User: How does this starting antibody Fv sit on its target, the transcription elongation factor GreA?

Target: MTLWKIKKQYPMTQEGFEKLERELEELKTVKRPEVVEKIKVARSFGDLSENSEYDAAKDEQGFIEQDIQRVEHMLRNALIIEDTGDNNQVQLGKTVTFIEITR

Starting design: VH: EVQLLESGGGLVQPGGSLRLSCAASGFTFSDYWMSWVRQAPGKGLEWVSSIGRTEYITYYADSVKGRFTISRDNSKNTLYLQMNSLRAEDTAVYYCARLLIGLLVSSTDTGVWGQGTTVTVSS VL: QAVLTQPASLSASPGASASLTCTLRSGISVGYYFIYWYQQKPGSPPQYLLRYNSDSIKQQGSGVPSRFSGSKDASANAGILLISGLQSEDEADYYCMIIHAQDDVFGGGTKLTVL

Computed backbone of the complex, before any changes:
């Protein structure tokens, strides 16, 4: 299914790109290990089939892994463009407008 | 002068391992995404792997996932490729490259490739 | 189906122009991608030429002559490398590349012969 989807480019500033790099590092070095520990702790308290803390931790793990995949995709498909002068705005999907901004 | 110098290639049997190195000089290595690209004899270019400014941002071609590991040591200005479970189809020249990933379009930086190191996987 | 398709070979005369195409697979629009171009001469590593998204969003490699330029042909869904004023040293293999679905994807390359 994913092989037939059209992938989009993601216009962003250099600062925005570097922010996504930092977010990905945090997801992998902080958030993912935290949820793994939550699962480990929840497992230690009882029967997994009826453990709401375990279920909640597994749901959180799924969202974290989805965020990792999304940020990895955005970083690879980024179109890095300059901000306008004093305006620190990026207009997503508007290449022509961005020409005026980069001067 | 920006330079990339690969080493560590050689002849290895299928199932074996090799570790490639790429020494970088002439630029602030830690500011750049780096890549490995390979070329089988008489064939075109095939991307292998890329790594971001830190070791935590890595990407692999499907053909090498689980067998190859890209890494970097910014204190030594060195890029690495650990290649495990090697197959005959991994036979190629391996290039270290700075492909301008993660750089502003108006940057004056240019793409740079090393001379390559040859890996031959044969019985 | 390959993501990028390049003709295997192309011939042109000294002083003429060559137009090298890099066609994207159906369902992938050329308008959304930077097209990267590389030159490789026999026995040598590839060399970066340029990258092109639009006439206002592009970058020429250091030391690459202005006779090398990029463009896109939307109706053919293709990136174009134009080499004008062909010289004998332009005889080489030329590769295009895009970043697609987390991969760097290279075309199969075009061997340019200058007759």
């Amino acid at each position: 299914m994913t092989l037939w989807k059209i992938k989009k480019q993601y216009p962003m500033t250099q600062e925005g790109f570097e922010k996504l790099e930092r977010e990905l590092e945090e997801l992998k070095t902080v958030k993912r290990p935290e949820v793994v520990e939550k699962i480990k702790v929840a497992r230690s308290f009882g029967d997994l089939s009826e453990n709401s803390e375990y279920d909640a931790a597994k749901d959180e793990q799924g969202f974290i892994e989805q965020d990792i995949q999304r940020v990895e995709h955005m970083l690879r498909n980024a179109l890095i463009i300059e901000d306008t002068g004093d305006n620190n705005q990026v207009q997503l999907g508007k290449t022509v407008t961005f020409i005026e901004i980069t001067r | 002068e920006v330079q990339l110098l690969e080493s560590g290639g050689g002849l290895v049997q299928p199932g074996g391992s090799l570790r490639l190195s790429c020494a970088a000089s002439g630029f602030t290595f830690s500011d750049y995404w780096m890549s490995w690209v390979r070329q089988a004899p008489g064939k075109g270019l095939e991307w292998v792997s890329s790594i971001g400014r830190t070791e935590y941002i890595t990407y692999y071609a499907d053909s090498v996932k689980g067998r190859f590991t890209i890494s970097r040591d910014n204190s030594k200005n060195t890029l690495y490729l650990q290649m495990n479970s090697l197959r005959a189809e991994d036979t190629a020249v391996y290039y270290c490259a700075r492909l301008l990933i993660g750089l502003l379009v108006s940057s004056t930086d240019t793409g740079v490739w090393g001379q390559g190191t040859t890996v031959t996987v044969s019985s | 189906q390959a993501v990028l398709t390049q003709p295997a070979s192309l011939s042109a005369s000294p002083g003429a122009s060559a137009s090298l195409t890099c066609t994207l697979r159906s369902g992938i629009s050329v308008g959304y991608y930077f097209i990267y171009w590389y030159q490789q001469k026999p026995g040598s590593p590839p060399q970066y030429l340029l990258r092109y998204n639009s006439d206002s969003i592009k970058q020429q490699g250091s030391g690459v002559p202005s006779r090398f330029s990029g463009s896109k042909d939307a109706s053919a869904n293709a990136g174009i490398l134009l080499i004008s004023g062909l010289q004998s040293e332009d005889e080489a293999d030329y590769y295009c590349m895009i970043i697609h679905a987390q991969d760097d994807v290279f075309g199969g390359g075009t061997k340019l012969t200058v007759l």

Reply: The complexes are modeled, so every structure and binding outcome here is a prediction, not a measurement. Numbering runs sequentially along each chain.

Heavy-chain W33, R53, Y56, I57 and Y59 cover a helical face of the target around E21 and L75, while CDR-H3 reaches its I80 to E82 stretch. The light-chain loops gather around target R76, L79, K7 and Q9.

User: The first candidate is heavy-chain S106L, in CDR-H3, where serine hydrogen-bonds to target E82. How does predicted affinity change?

Reply: It holds steady, and the starting design stays. Leucine finds no lasting partner, while heavy-chain W33 picks up target L75. The hydrogen bond seems dispensable.

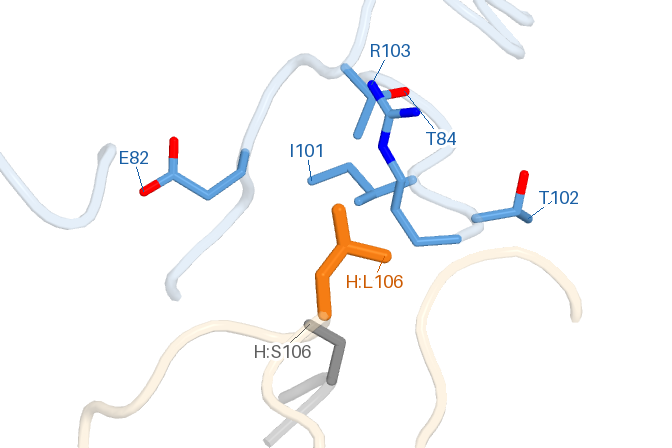
Heavy-chain S106L near target E82 and R103, with the old side chain gray, the new one orange and target residues blue. Dashes in these pictures mark polar contacts in a single prediction; only those that persist from model to model count as bonds in the text.

User: In CDR-H1, heavy-chain W33 rests against target F17 and hydrogen-bonds to E21. Does W33M gain or lose affinity?

Reply: It loses predicted affinity. The variant cannot be placed reliably, but methionine presumably fails to replace the broad ring and its hydrogen-bond donor.

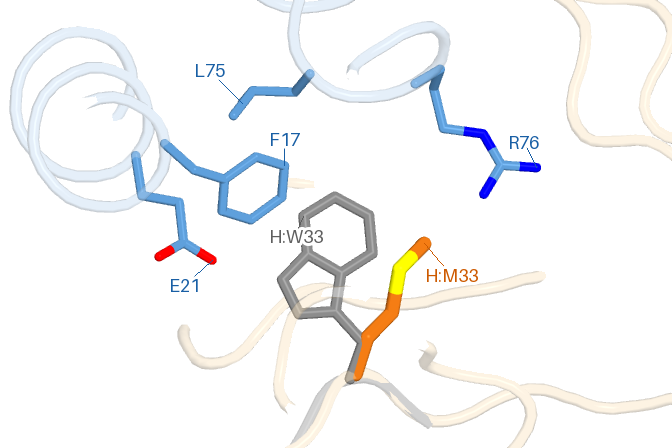
Heavy-chain W33M laid onto the earlier pose, beside target F17 and E21.

User: Heavy-chain I57, in CDR-H2, nestles among target E21, L24 and L75. Does I57L undermine that fit?

Reply: Yes, predicted binding suffers. No dependable pose emerges, though with size and hydrophobicity preserved, isoleucine's branching is probably what suits this patch.

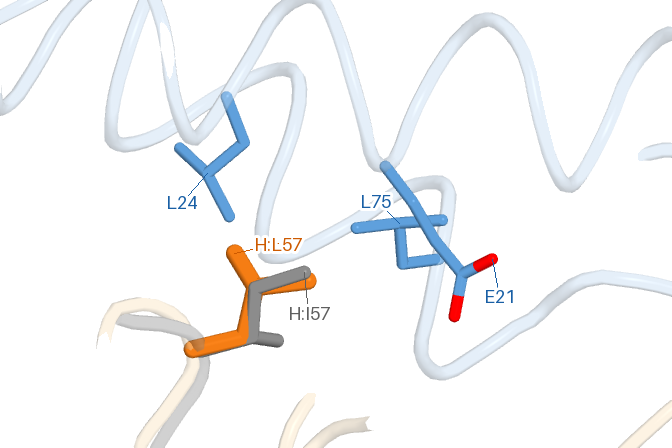
Heavy-chain I57L overlaid on the earlier pose, with target E21, L24 and L75.

User: Next door, heavy-chain Y56 lies against target E25 and T29, with a backbone hydrogen bond to K28. Does Y56R weaken binding?

Reply: Yes, it is predicted to. Its contacts are uncertain; perhaps a flat ring covers this helix better than a flexible, charged chain.

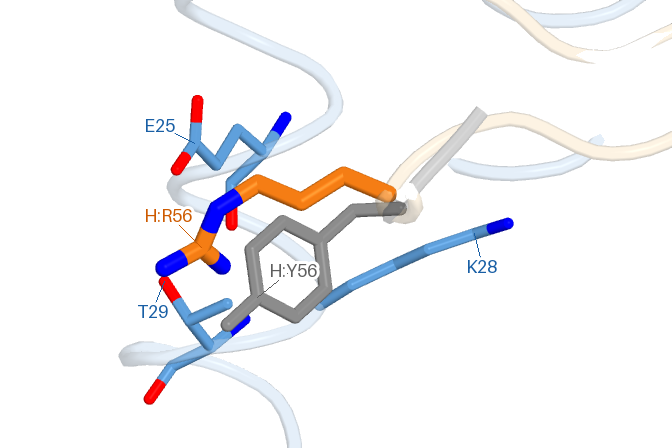
Heavy-chain Y56R laid onto the earlier pose, near target E25, K28 and T29.

User: Light-chain I99, in CDR-L3, presses against target R76. What does I99V do to affinity?

Reply: Predicted affinity falls. There is no trustworthy pose to inspect, but valine, one carbon smaller, may support the arginine less well.

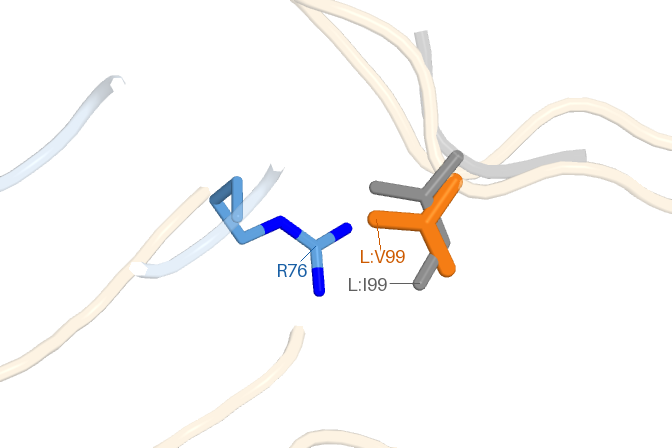
Light-chain I99V superimposed on the earlier pose, beside target R76.

User: In the same loop, light-chain D104 forms a salt bridge with target R76. Is D104Y a gain or a loss?

Reply: A loss in computed affinity. The geometry is unresolved, but removing the arginine's charge partner is the likely cost.

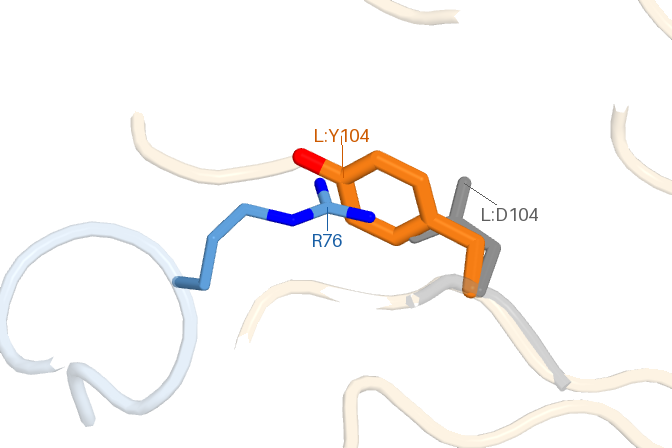
Light-chain D104Y laid onto the earlier pose, with target R76.

User: Heavy-chain Y59, in CDR-H2, leans on target E72 and R76 and hydrogen-bonds to the E72 backbone. Does Y59A undermine the design?

Reply: Yes, according to the prediction. No clear binding arrangement emerges, and alanine is probably too short for either job.

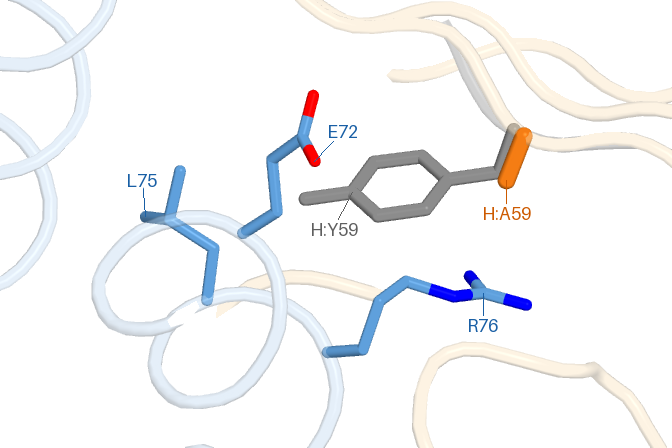
Heavy-chain Y59A overlaid on the earlier pose, near target E72, L75 and R76.

User: Light-chain A101, in CDR-L3, touches target K7. Does A101D weaken binding?

Reply: No, it strengthens predicted binding and becomes the best design so far. Aspartate only grazes target H73, R76 and N77, so the benefit may come from general attraction to a positively charged neighborhood.

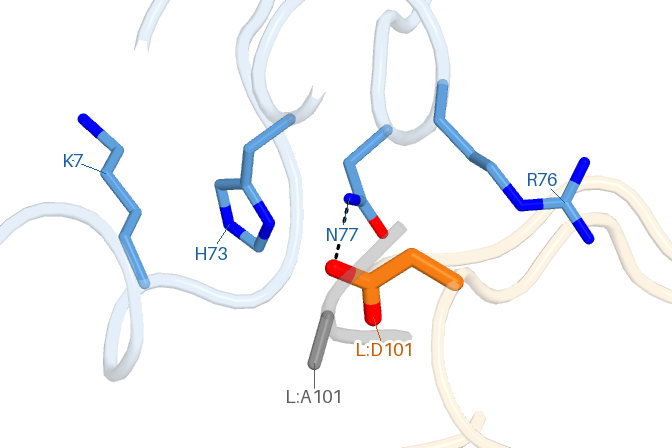
Light-chain A101D among target K7, H73, R76 and N77.

User: On that background, heavy-chain L104 in CDR-H3 contacts target I80, I81 and E82. Describe the effect of L104P.

Reply: Predicted affinity rises sharply, and the substitution is carried forward. Proline rests on target I80 alone, so the contacts do not explain the gain. Its ring restricts the backbone and may hold the loop in a shape suited to the target's strand.

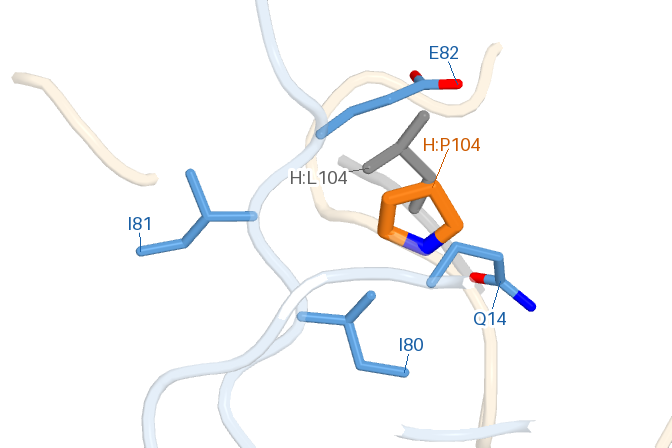
Heavy-chain L104P beside target Q14, I80, I81 and E82.

User: Light-chain Y33, in CDR-L1, brushes target K8 and Q9. Does Y33L gain or lose against the best design so far?

Reply: It loses modeled affinity. Leucine settles against target Q9, but light-chain Y32 loses contact with target K8. A purely hydrophobic side chain may suit this polar edge poorly.

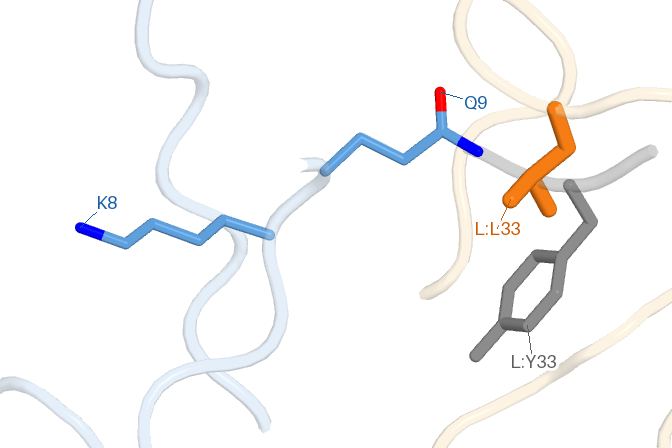
Light-chain Y33L with target K8 and Q9.

User: Its neighbor, light-chain Y32, lies against target K8 and makes a backbone hydrogen bond to Q9. Does Y32D undermine what already works?

Reply: No, it builds on it in the prediction, giving a new best design so far. Aspartate merely skims target Q9, so direct contacts offer little explanation. A smaller polar group may be easier to accommodate here than a ring.

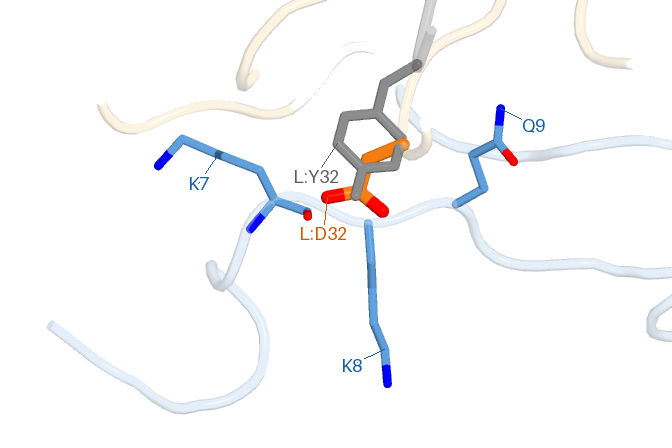
Light-chain Y32D near target K7, K8 and Q9.

User: Light-chain K58, in CDR-L2, has no persistent target contact. Does K58Q weaken binding?

Reply: No, predicted binding looks unaffected, and lysine stays. Glutamine just reaches target V96, probably too marginally to matter.

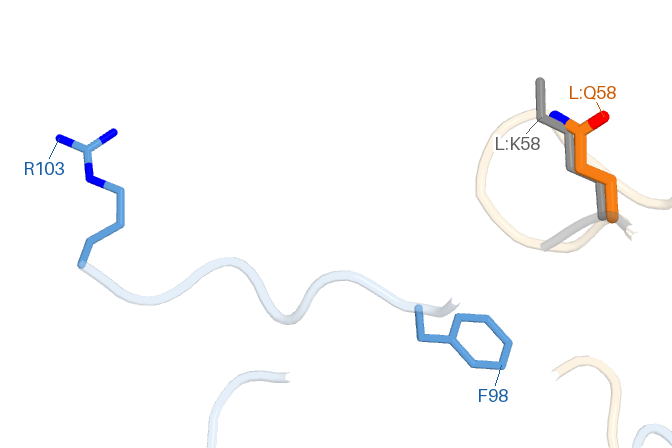
Light-chain K58Q with target F98 and R103.

User: Light-chain D104 still pairs with target R76. How does affinity respond to D104P?

Reply: Predicted affinity falls steeply. Proline makes no stable contact, and the pose shifts. Heavy-chain Y59 lets go of target E72, and heavy-chain W33 of target L75. New contacts with target E18, Q14 and R76 apparently cannot compensate. Losing the salt bridge likely hurts, as with tyrosine, and proline may also distort the loop.

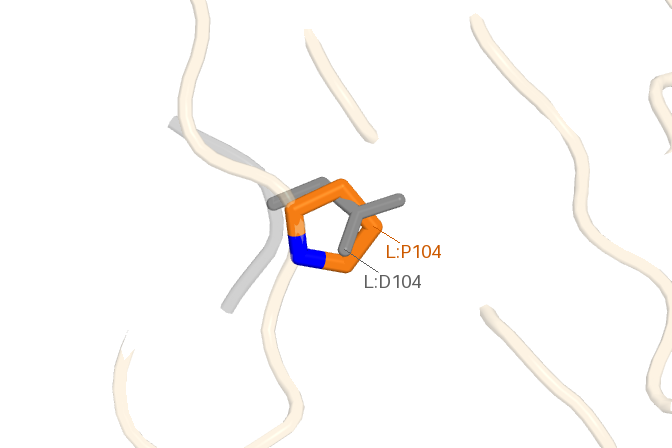
Light-chain D104P, with the old binder laid onto the new pose and no target residue close enough to draw.

User: Heavy-chain Y59 still holds target E72 and R76 in the best design so far. Does Y59G gain or lose affinity?

Reply: It is predicted to lose a great deal, and its placement is uncertain. Together with the alanine result, this suggests that the tyrosine side chain is an anchor.

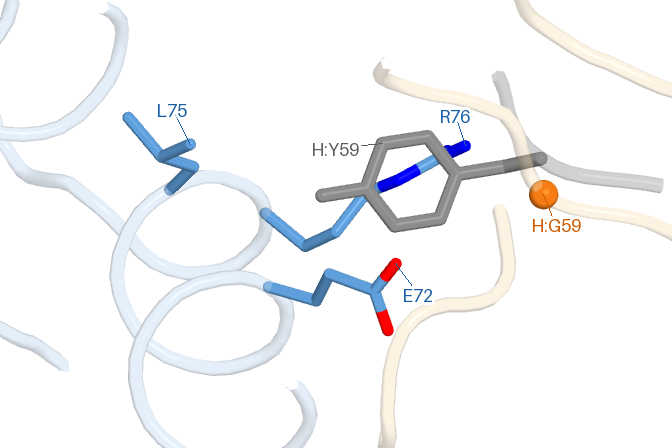
Heavy-chain Y59G beside target E72, L75 and R76.

User: Light-chain D32 has only a glancing contact with target Q9. Does D32E undermine the design?

Reply: No, it keeps pace in predicted binding, and aspartate stays. Glutamate meets target K8 and makes a backbone hydrogen bond to Q9, which suggests those contacts add little.

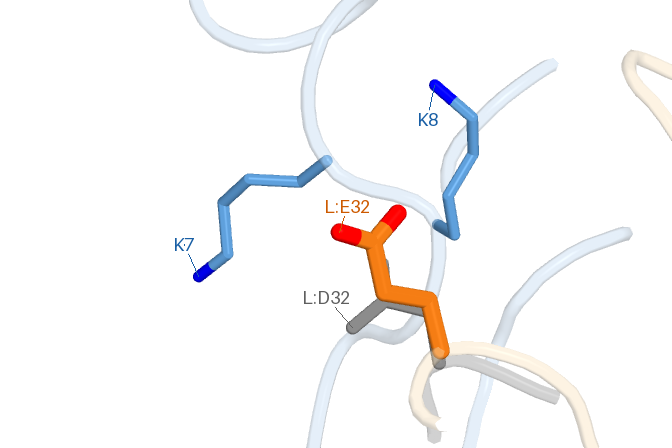
Light-chain D32E near target K7 and K8.

User: Does light-chain D32N, replacing that same aspartate beside target Q9, weaken binding?

Reply: No, modeled binding looks unchanged, so aspartate is again kept. Asparagine lies against target K8, which also gains a salt bridge to light-chain D101. Since a neutral residue serves equally well, the earlier gain may owe more to removing tyrosine than to adding charge.

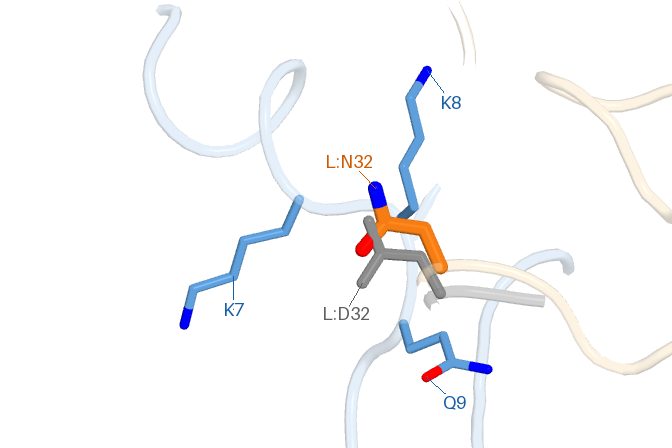
Light-chain D32N with target K7, K8 and Q9.

User: Light-chain Y33 now only brushes target Q9. What change follows from Y33N?

Reply: Predicted affinity holds steady, and tyrosine remains. Asparagine keeps the same faint contact. That fits a preference for some polarity here, although leucine was assessed with a different neighboring residue.

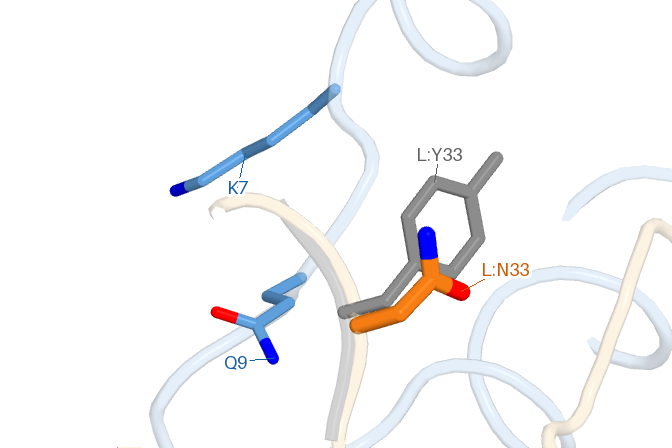
Light-chain Y33N near target K7 and Q9.

User: Which design is best overall?

Reply: The one combining heavy-chain L104P with light-chain Y32D and A101D. Its predicted binding is far better than the start's, and its interface is modeled with confidence.

Final design: VH: EVQLLESGGGLVQPGGSLRLSCAASGFTFSDYWMSWVRQAPGKGLEWVSSIGRTEYITYYADSVKGRFTISRDNSKNTLYLQMNSLRAEDTAVYYCARLLIGLPVSSTDTGVWGQGTTVTVSS VL: QAVLTQPASLSASPGASASLTCTLRSGISVGDYFIYWYQQKPGSPPQYLLRYNSDSIKQQGSGVPSRFSGSKDASANAGILLISGLQSEDEADYYCMIIHDQDDVFGGGTKLTVL

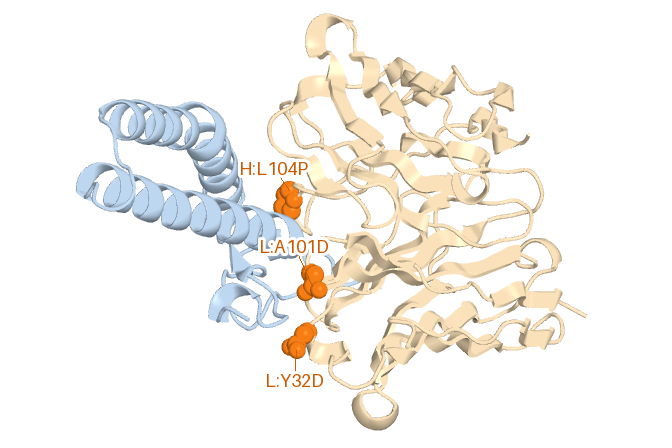
The whole final complex, with the target pale blue, the binder pale orange and side chains that differ from the start as orange spheres.

User: What does this target want from a binder?

Reply: On the helical face, the predictions favor aromatic side chains at heavy-chain W33, Y56 and Y59, and isoleucine's particular shape at heavy-chain I57. Around target R76, they favor packing from light-chain I99, a salt bridge from light-chain D104 and another aspartate at light-chain 101. They also favor proline at heavy-chain 104, against target I80, and a polar, nonaromatic residue at light-chain 32.

Heavy-chain 106 and light-chain 58 tolerate the substitutions tried. The predictions argue against leucine at light-chain 33, replacing the heavy-chain aromatic anchors, removing the salt bridge to target R76, or making even conservative changes to the two packing isoleucines.